# Designing a minibinder against citrate lyase acyl carrier protein

The target is the citrate lyase acyl carrier protein from Desulfovibrio.

Target sequence: MSARISALAGTLESNDILITISSVDGGANSVSLSSIVINQFGPAIRAVIDQCLASSGLSGVEVTAQDKGALECTIKARMETAIARYKEKM

Starting binder sequence: QSADDYMSVIIYKVGQLEKDDDKAFDKIMKIFKKYFPKEYEERKDLYGNKKFMKNQIKIFDNIKKLLEELEKRVKSKIDFDKIIAEN

Predicted complex (target, then binder):
């Protein structure tokens, strides 16, 4: 049984975003975003997530982001925390 | 992007200075409408919601180290203390 790595940061409460980072087979990263403000701010939220992930140097991960109205600073903080927690388990 | 950073620092700083959440909300709204009217209109459904903004103040207090670092990066471009004191 191969070991899977998973880490979380944030919550599903109002104004927060829940970030989950999971290992996957293969080298490609993927991002899945849901948001209560997807129509207005989806591209901007995605850009922040993509930038944090690119800066992390991680490969072979799936990032799931469930946004409940987080501002950009919150998204960045949760991404950085989830990345750090994931890296601790590598 | 710069405006989002400035607005985030303002939420954080007013929330730290004004412990009455209703007063903090009113002060933040006054500042946003005066100095960031375009950005306020783009997110009016969120910024104008008092419950949303009170929760945002709590979240920013929870991650205050990042907000303090952000303030240091941008305070050469905007005088937050003056803006907050004047409104």
């Amino acid at each position: 049984m191969s070991a899977r790595i998973s880490a979380l940061a944030g919550t599903l409460e109002s104004n927060d975003i829940l970030i989950t980072i999971s290992s996957v087979d293969g080298g490609a990263n993927s991002v899945s975003l849901s948001s209560i403000v997807i129509n207005q701010f989806g591209p901007a939220i995605r850009a922040v997530i993509d930038q944090c992930l690119a800066s992390s140097g991680l490969s072979g991960v799936e990032v799931t982001a469930q946004d409940k109205g987080a501002l950009e600073c919150t998204i960045k903080a949760r991404m950085e925390t989830a990345i750090a927690r994931y890296k601790e388990k590598m | 992007q710069s405006a989002d950073d400035y607005m985030s620092v303002i939420i954080y700083k007013v929330g730290q200075l004004e412990k009455d959440d209703d007063k903090a909300f009113d002060k933040i709204m006054k500042i946003f409408k005066k100095y960031f009217p375009k950005e306020y209109e783009e997110r009016k459904d969120l910024y104008g919601n008092k419950k949303f903004m009170k929760n945002q103040i709590k979240i920013f207090d929870n991650i205050k180290k990042l907000l303090e670092e952000l303030e240091k990066r941008v305070k050469s471009k905007i005088d937050f203390d003056k803006i907050i004191a004047e409104n």

All structures and outcomes here are computed predictions, plausible but not confirmed by measurement.

## 1. S8→I

Problem: What happens when the small serine at position 8, in the binder's first helix, becomes isoleucine?

Solution: The variant underperforms the starting design in silico. S8 only grazes target C73, and with isoleucine the model cannot place the binder reliably. A larger side chain may be hard to accommodate here. The start remains the current lead.

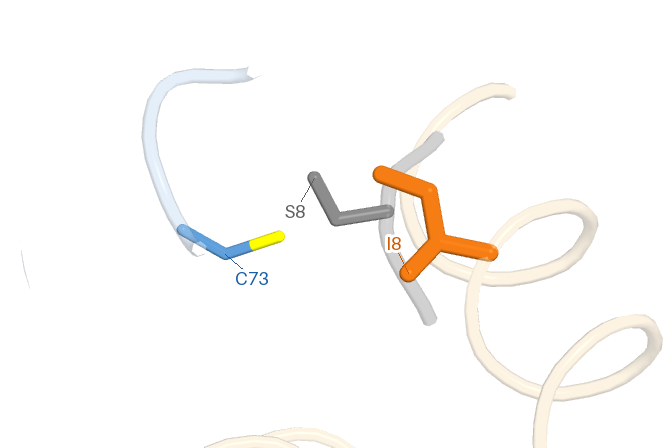
S8→I beside target C73, with the old side chain in gray, the new one in orange and the target in blue. Throughout, dashed lines are the polar contacts of just the one model drawn; some don't hold up in repeat predictions, and the text doesn't count them.

## 2. Q56→H

Problem: Does the binder gain or lose when histidine replaces Q56 in helix 4?

Solution: It becomes a poorer predicted binder. Q56 rests against target L71 and hydrogen-bonds to target T74, whereas the variant has no dependable binding mode. Histidine can form hydrogen bonds too, but its rigid ring may fit less well than an amide. Glutamine stays.

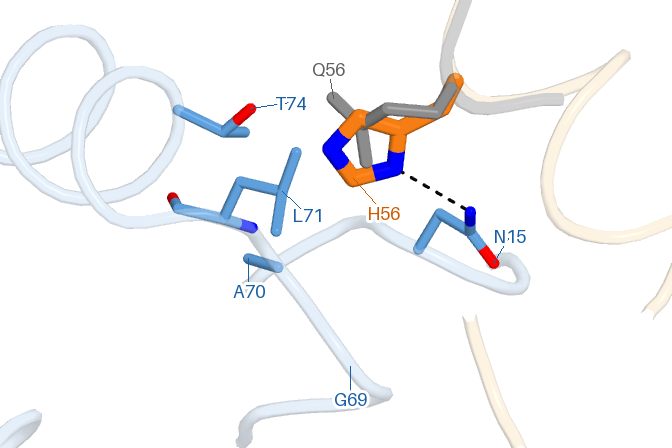
Q56→H with target N15, G69, L71 and T74.

## 3. F52→R

Problem: How does trading aromatic F52 in binder helix 4 for a charged arginine work out?

Solution: This variant outperforms the current lead in silico by a wide margin. F52 lies against target N15 and G69 and makes a backbone hydrogen bond to N15. R52 keeps that bond, adds another to N15 and packs against target S14, suggesting that this polar loop prefers a polar partner. Elsewhere, binder L46 gains contact with target G69, while binder Q56 loses its bond to target T74. F52→R is carried forward.

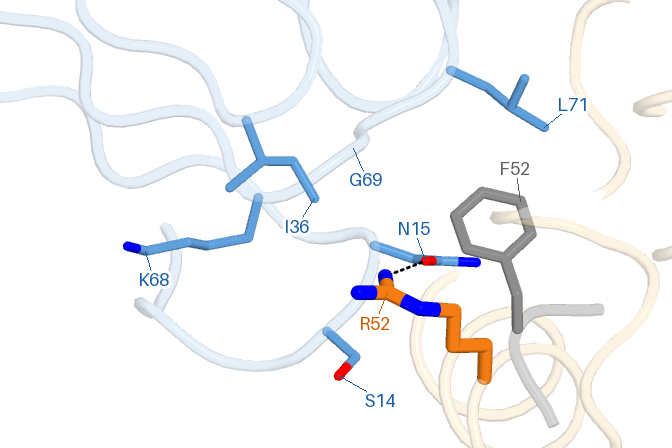
F52→R among target S14, N15, I36, K68, G69 and L71.

## 4. I59→N

Problem: What follows from putting polar asparagine in place of I59 in binder helix 4?

Solution: The result is a far poorer predicted binder and is set aside. In the current lead, I59 sits against target N15, D16 and T74, but the variant yields no trustworthy complex. Although those neighbors are polar, their carbon atoms probably offer a surface that suits a hydrophobic side chain.

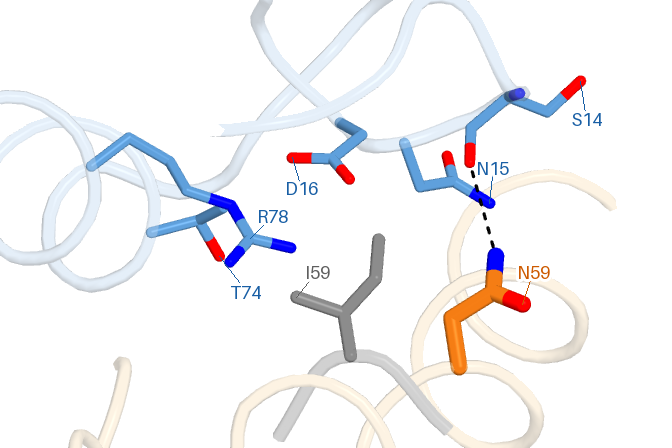
I59→N near target N15, D16, T74 and R78.

## 5. L67→F

Problem: Farther along binder helix 4, how does the larger phenylalanine compare with L67?

Solution: It underperforms in silico, so leucine is kept. Both side chains pack against target C73, and the ring finds no additional partner. The contacts alone do not explain the decline.

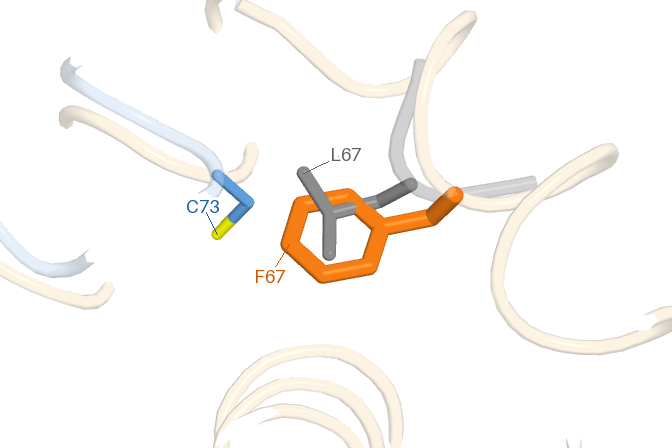
L67→F next to target C73.

## 6. Q56→F

Problem: What if Q56 in binder helix 4 becomes a nonpolar phenylalanine?

Solution: The variant heavily underperforms the current lead in silico and is dropped. In the lead, Q56 now hydrogen-bonds to target N15. F56 packs against target N15 and L71, and binder R52 also gains packing with that asparagine, but a phenyl ring cannot supply the bond. Extra contact apparently does not make up for losing the amide.

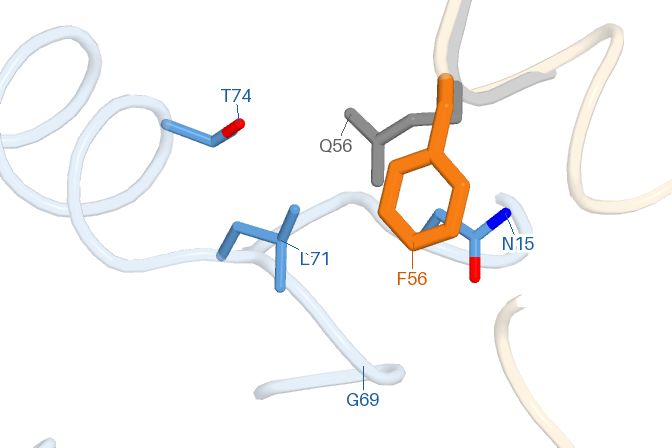
Q56→F with target N15, G69, L71 and T74.

## 7. R43→M

Problem: Methionine is long and flexible like arginine, but uncharged. How does it fare in place of R43 in binder helix 3?

Solution: It gives a poorer predicted binder. R43 lies against target F41, while M43 makes no lasting contact with the target. Binder Y47 gains packing with target N15 and a hydrogen bond to the backbone of target G69, but these do not rescue the variant. Arginine stays, perhaps favored for its reach or for the attraction between a cation and an aromatic ring.

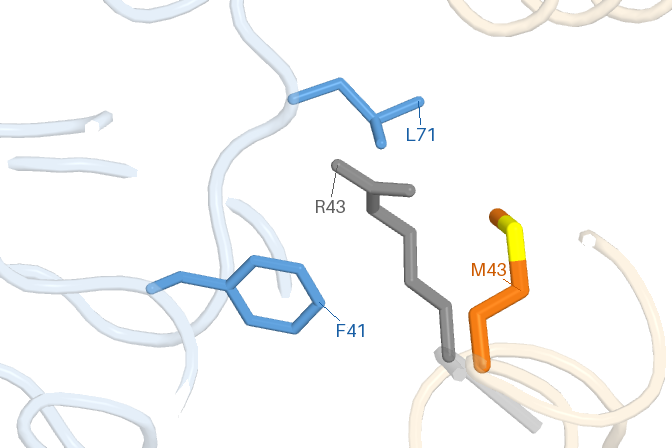
R43→M beside target F41 and L71.

## 8. L46→A

Problem: What is the effect of trimming L46, in binder helix 3, to alanine?

Solution: Predicted binding is much poorer, and leucine is retained. L46 packs against target loop residues V37 and G69, which alanine seems too short to reach. The hydrogen bond from binder N62 to target R78 also disappears. Binder D5 no longer sits near the similarly charged target E72, but any relief appears too small to compensate.

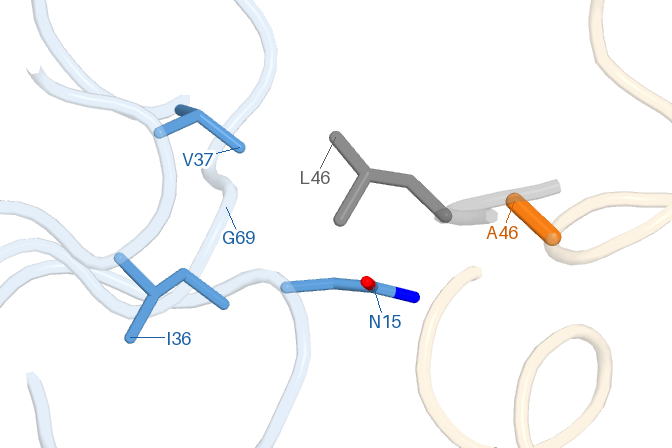
L46→A among target N15, I36, V37 and G69.

## 9. R43→G

Problem: How does the design respond when glycine removes the side chain of R43 in binder helix 3?

Solution: It underperforms greatly in silico, leaving the current lead unchanged. Position 43 loses its contact with target F41, though binder L46 now touches that ring, and binder R52 stops packing against target S14. Glycine also tends to destabilize helices, which could explain why it costs more than methionine.

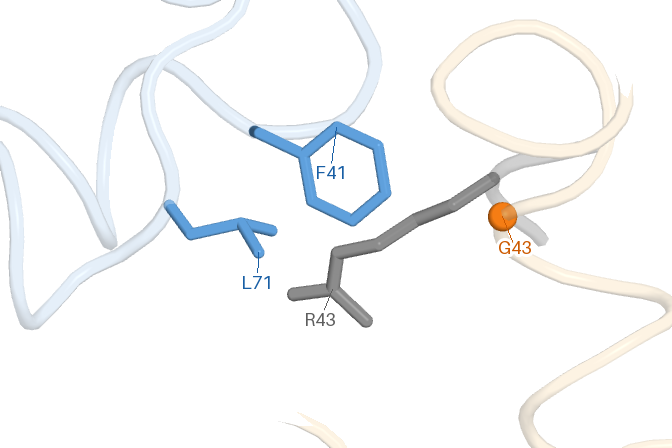
R43→G beside target F41 and L71.

## 10. F60→D

Problem: What does an acidic aspartate do in place of F60 in binder helix 4?

Solution: It makes a much poorer predicted binder, so F60 remains. Phenylalanine covers target L71 and C73, and with aspartate no reliable docked arrangement emerges. Burying a charge against this hydrophobic patch is probably costly.

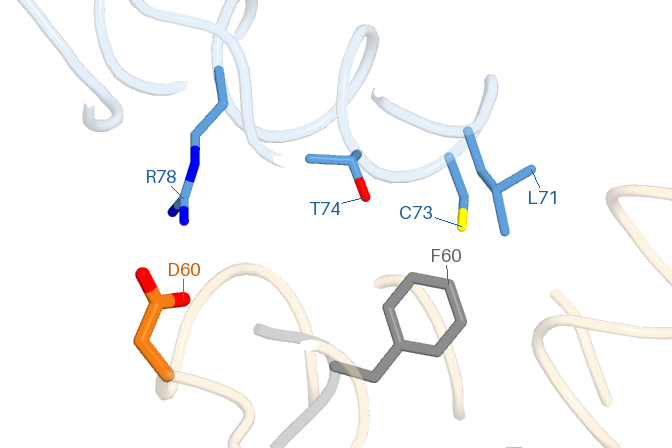
F60→D, laid onto the earlier design's pose, with target L71, C73, T74 and R78.

## 11. L66→M

Problem: Does it matter if branched L66 in binder helix 4 becomes an unbranched methionine?

Solution: Yes, the variant is a better predicted binder. L66 contacts target C73 and A77, and M66 keeps both while adding target K76. Its longer, flexible chain plausibly follows the target helix more closely. Meanwhile, contact with target T74 passes from binder I59 to binder I63. L66→M joins F52→R in the current lead.

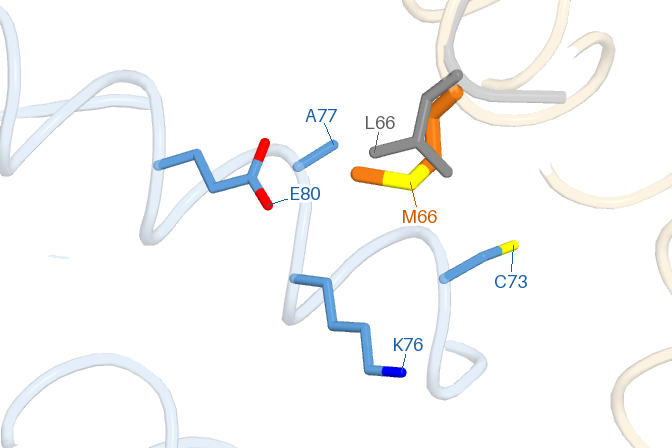
L66→M along target C73, K76, A77 and E80.

## 12. I63→S

Problem: How does a small, polar serine serve in place of I63 in binder helix 4?

Solution: The variant underperforms sharply in silico and is not kept. I63 packs against target T74 and A77, whereas serine holds no steady contact and probably leaves a gap against the target helix. Other interactions go too, including the hydrogen bond between binder N62 and target R78.

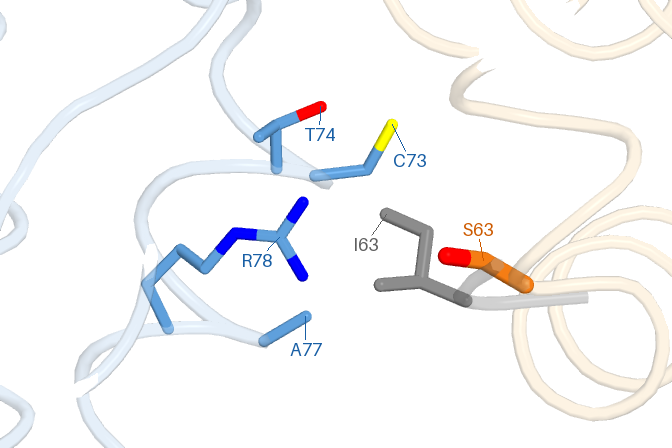
I63→S facing target C73, T74, A77 and R78.

## 13. Q56→Y

Problem: Tyrosine combines a ring with a hydroxyl group. What happens when it replaces Q56 in binder helix 4?

Solution: The design becomes a far poorer predicted binder, and glutamine stays. Like Q56, Y56 touches and hydrogen-bonds to target N15, and it adds packing with target L71 and a bond to the backbone of target G69. Binder N55 and I59 gain contacts as well. However, binder L46 loses its hold on target N15 and G69, and binder R52 leaves target S14. The ring may win its contacts by displacing its neighbors.

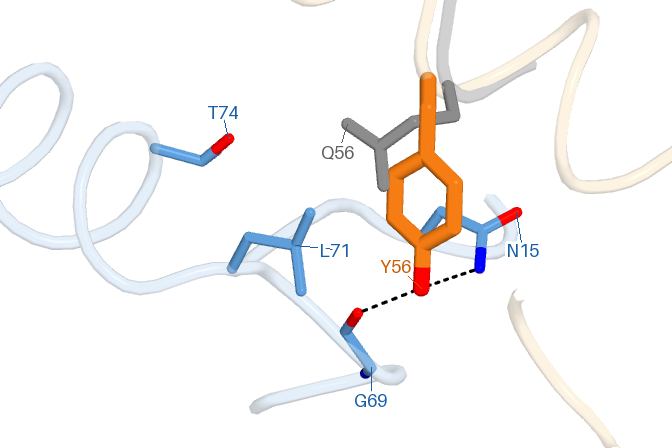
Q56→Y with target N15, G69, L71 and T74.

## 14. F60→L

Problem: What changes when F60 in binder helix 4 becomes leucine, smaller but still hydrophobic?

Solution: The variant roughly matches the current lead in silico and is not adopted. L60 keeps target L71 but gives up target C73, which binder I63 picks up amid other contact shifts. Taken with the aspartate result, this suggests that hydrophobicity matters more here than aromaticity.

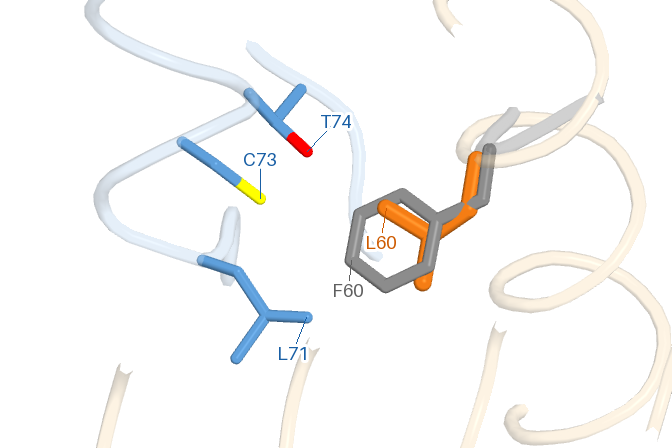
F60→L near target L71, C73 and T74.

## 15. S8→V

Problem: How does a compact, branched valine fare in place of S8 in binder helix 1?

Solution: It underperforms by a large margin in silico, so serine stays. Both residues merely brush target L71 and C73, and the local contacts explain little. Elsewhere, binder R43 loses target L71 and binder L46 loses target N15 and G69, hinting at a shift in how helix 3 sits.

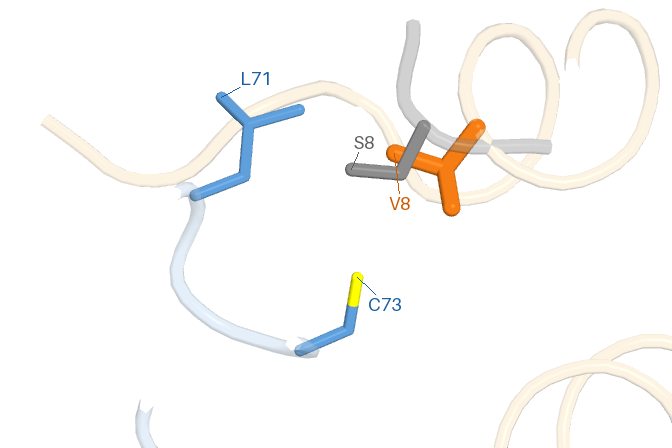
S8→V beside target L71 and C73.

## 16. S8→W

Problem: And what of tryptophan, the largest side chain, at the same binder position?

Solution: This too is a poorer predicted binder than the current lead, and it is discarded. W8 packs against target L71, E72 and C73, where serine hardly reaches. Yet binder R43 and L46 lose the same contacts as with valine. The new packing may offset only part of that disturbance.

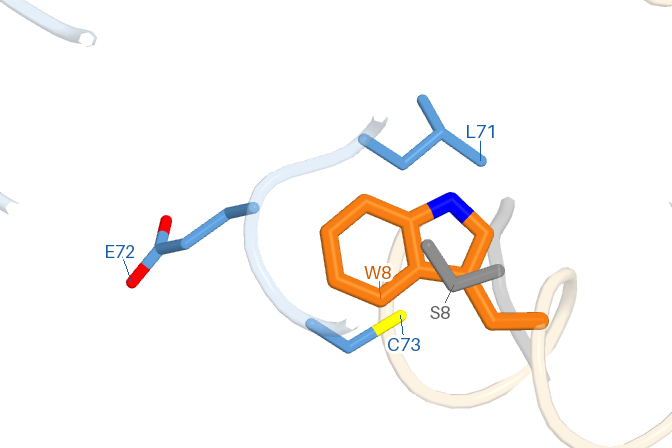
S8→W with target L71, E72 and C73.

## 17. Y47→L

Problem: What comes of exchanging aromatic Y47 in binder helix 3 for leucine?

Solution: The variant outperforms the current lead in silico. Y47 packs against target L71, while L47 only skims target N15 and L71, so the contacts do not account for the gain. Leucine's stronger helix-forming tendency is one possible reason. Y47→L is carried forward with F52→R and L66→M.

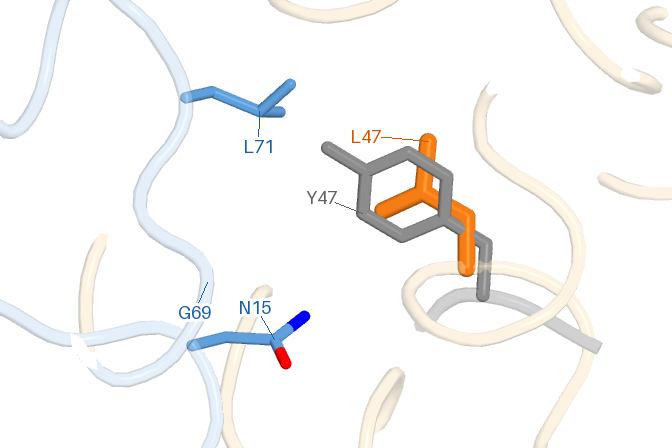
Y47→L near target N15, G69 and L71.

## 18. I59→S

Problem: How does the design do with serine in place of I59 in binder helix 4?

Solution: It is a much poorer predicted binder, and isoleucine is kept. I59 rests on target N15 and D16, whereas S59 has no persistent partner. Binder L46 and N55 also lose their hydrogen bonds to target N15 and S14, respectively. As with asparagine, a polar residue seems unable to replace the hydrophobic bulk that seats this loop.

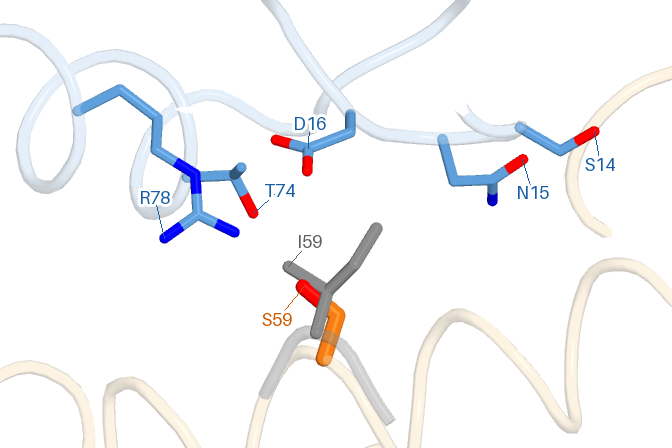
I59→S among target S14, N15, D16, T74 and R78.

## 19. Q56→N

Problem: What happens when Q56 in binder helix 4 is shortened by one carbon to asparagine?

Solution: The variant is about level with the current lead in silico, so the lead stands. N56 preserves the hydrogen bond to target N15 and also packs against it, while binder L70 loses contact with target C73. The position appears to accept an amide of either length more readily than any ring tried.

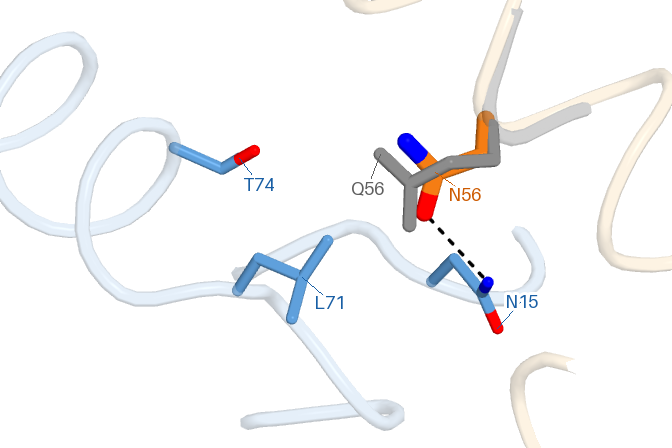
Q56→N with target N15, L71 and T74.

## What this target wants from a binder

The best design overall carries Y47→L, F52→R and L66→M. It is a far better predicted binder than the start, and its interface is modelled with confidence.

Final sequence: QSADDYMSVIIYKVGQLEKDDDKAFDKIMKIFKKYFPKEYEERKDLLGNKKRMKNQIKIFDNIKKMLEELEKRVKSKIDFDKIIAEN

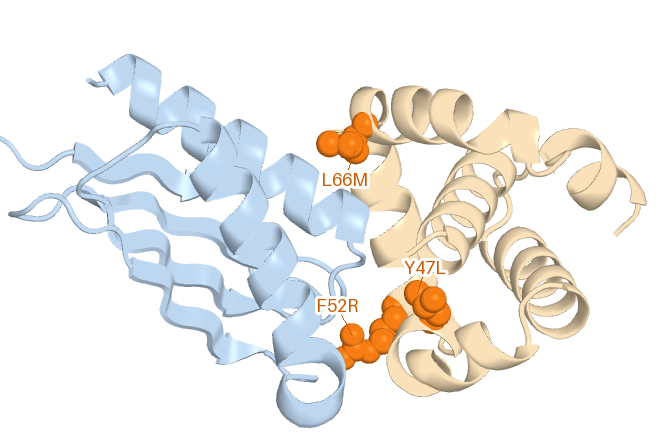
The final complex, with the target in pale blue, the binder in pale orange and the side chains that differ from the start as orange spheres.

The predictions favor an interface carried by binder helices 3 and 4. At the target's S14–D16 loop, they favor hydrogen-bonding side chains: arginine at binder position 52 and an amide at 56, accompanied by N55, which is not varied. The same loop also calls for the hydrophobic bulk of binder I59.

Along target L71 and the helix bearing C73, T74, K76 and A77, the modelled preference is for nonpolar binder residues: phenylalanine or leucine at 60, isoleucine at 63, methionine at 66 and leucine at 67. In binder helix 3, it is for R43 against target F41, L46 against target V37 and G69, and leucine over tyrosine at binder position 47.

On the binder, the predictions argue against rings at 56 and 67, small polar or charged residues at 59, 60 and 63, shorter side chains at 43 and 46, and larger hydrophobic replacements for S8. Added contacts alone are a poor guide to predicted binding, especially when a substitution costs its neighbors theirs.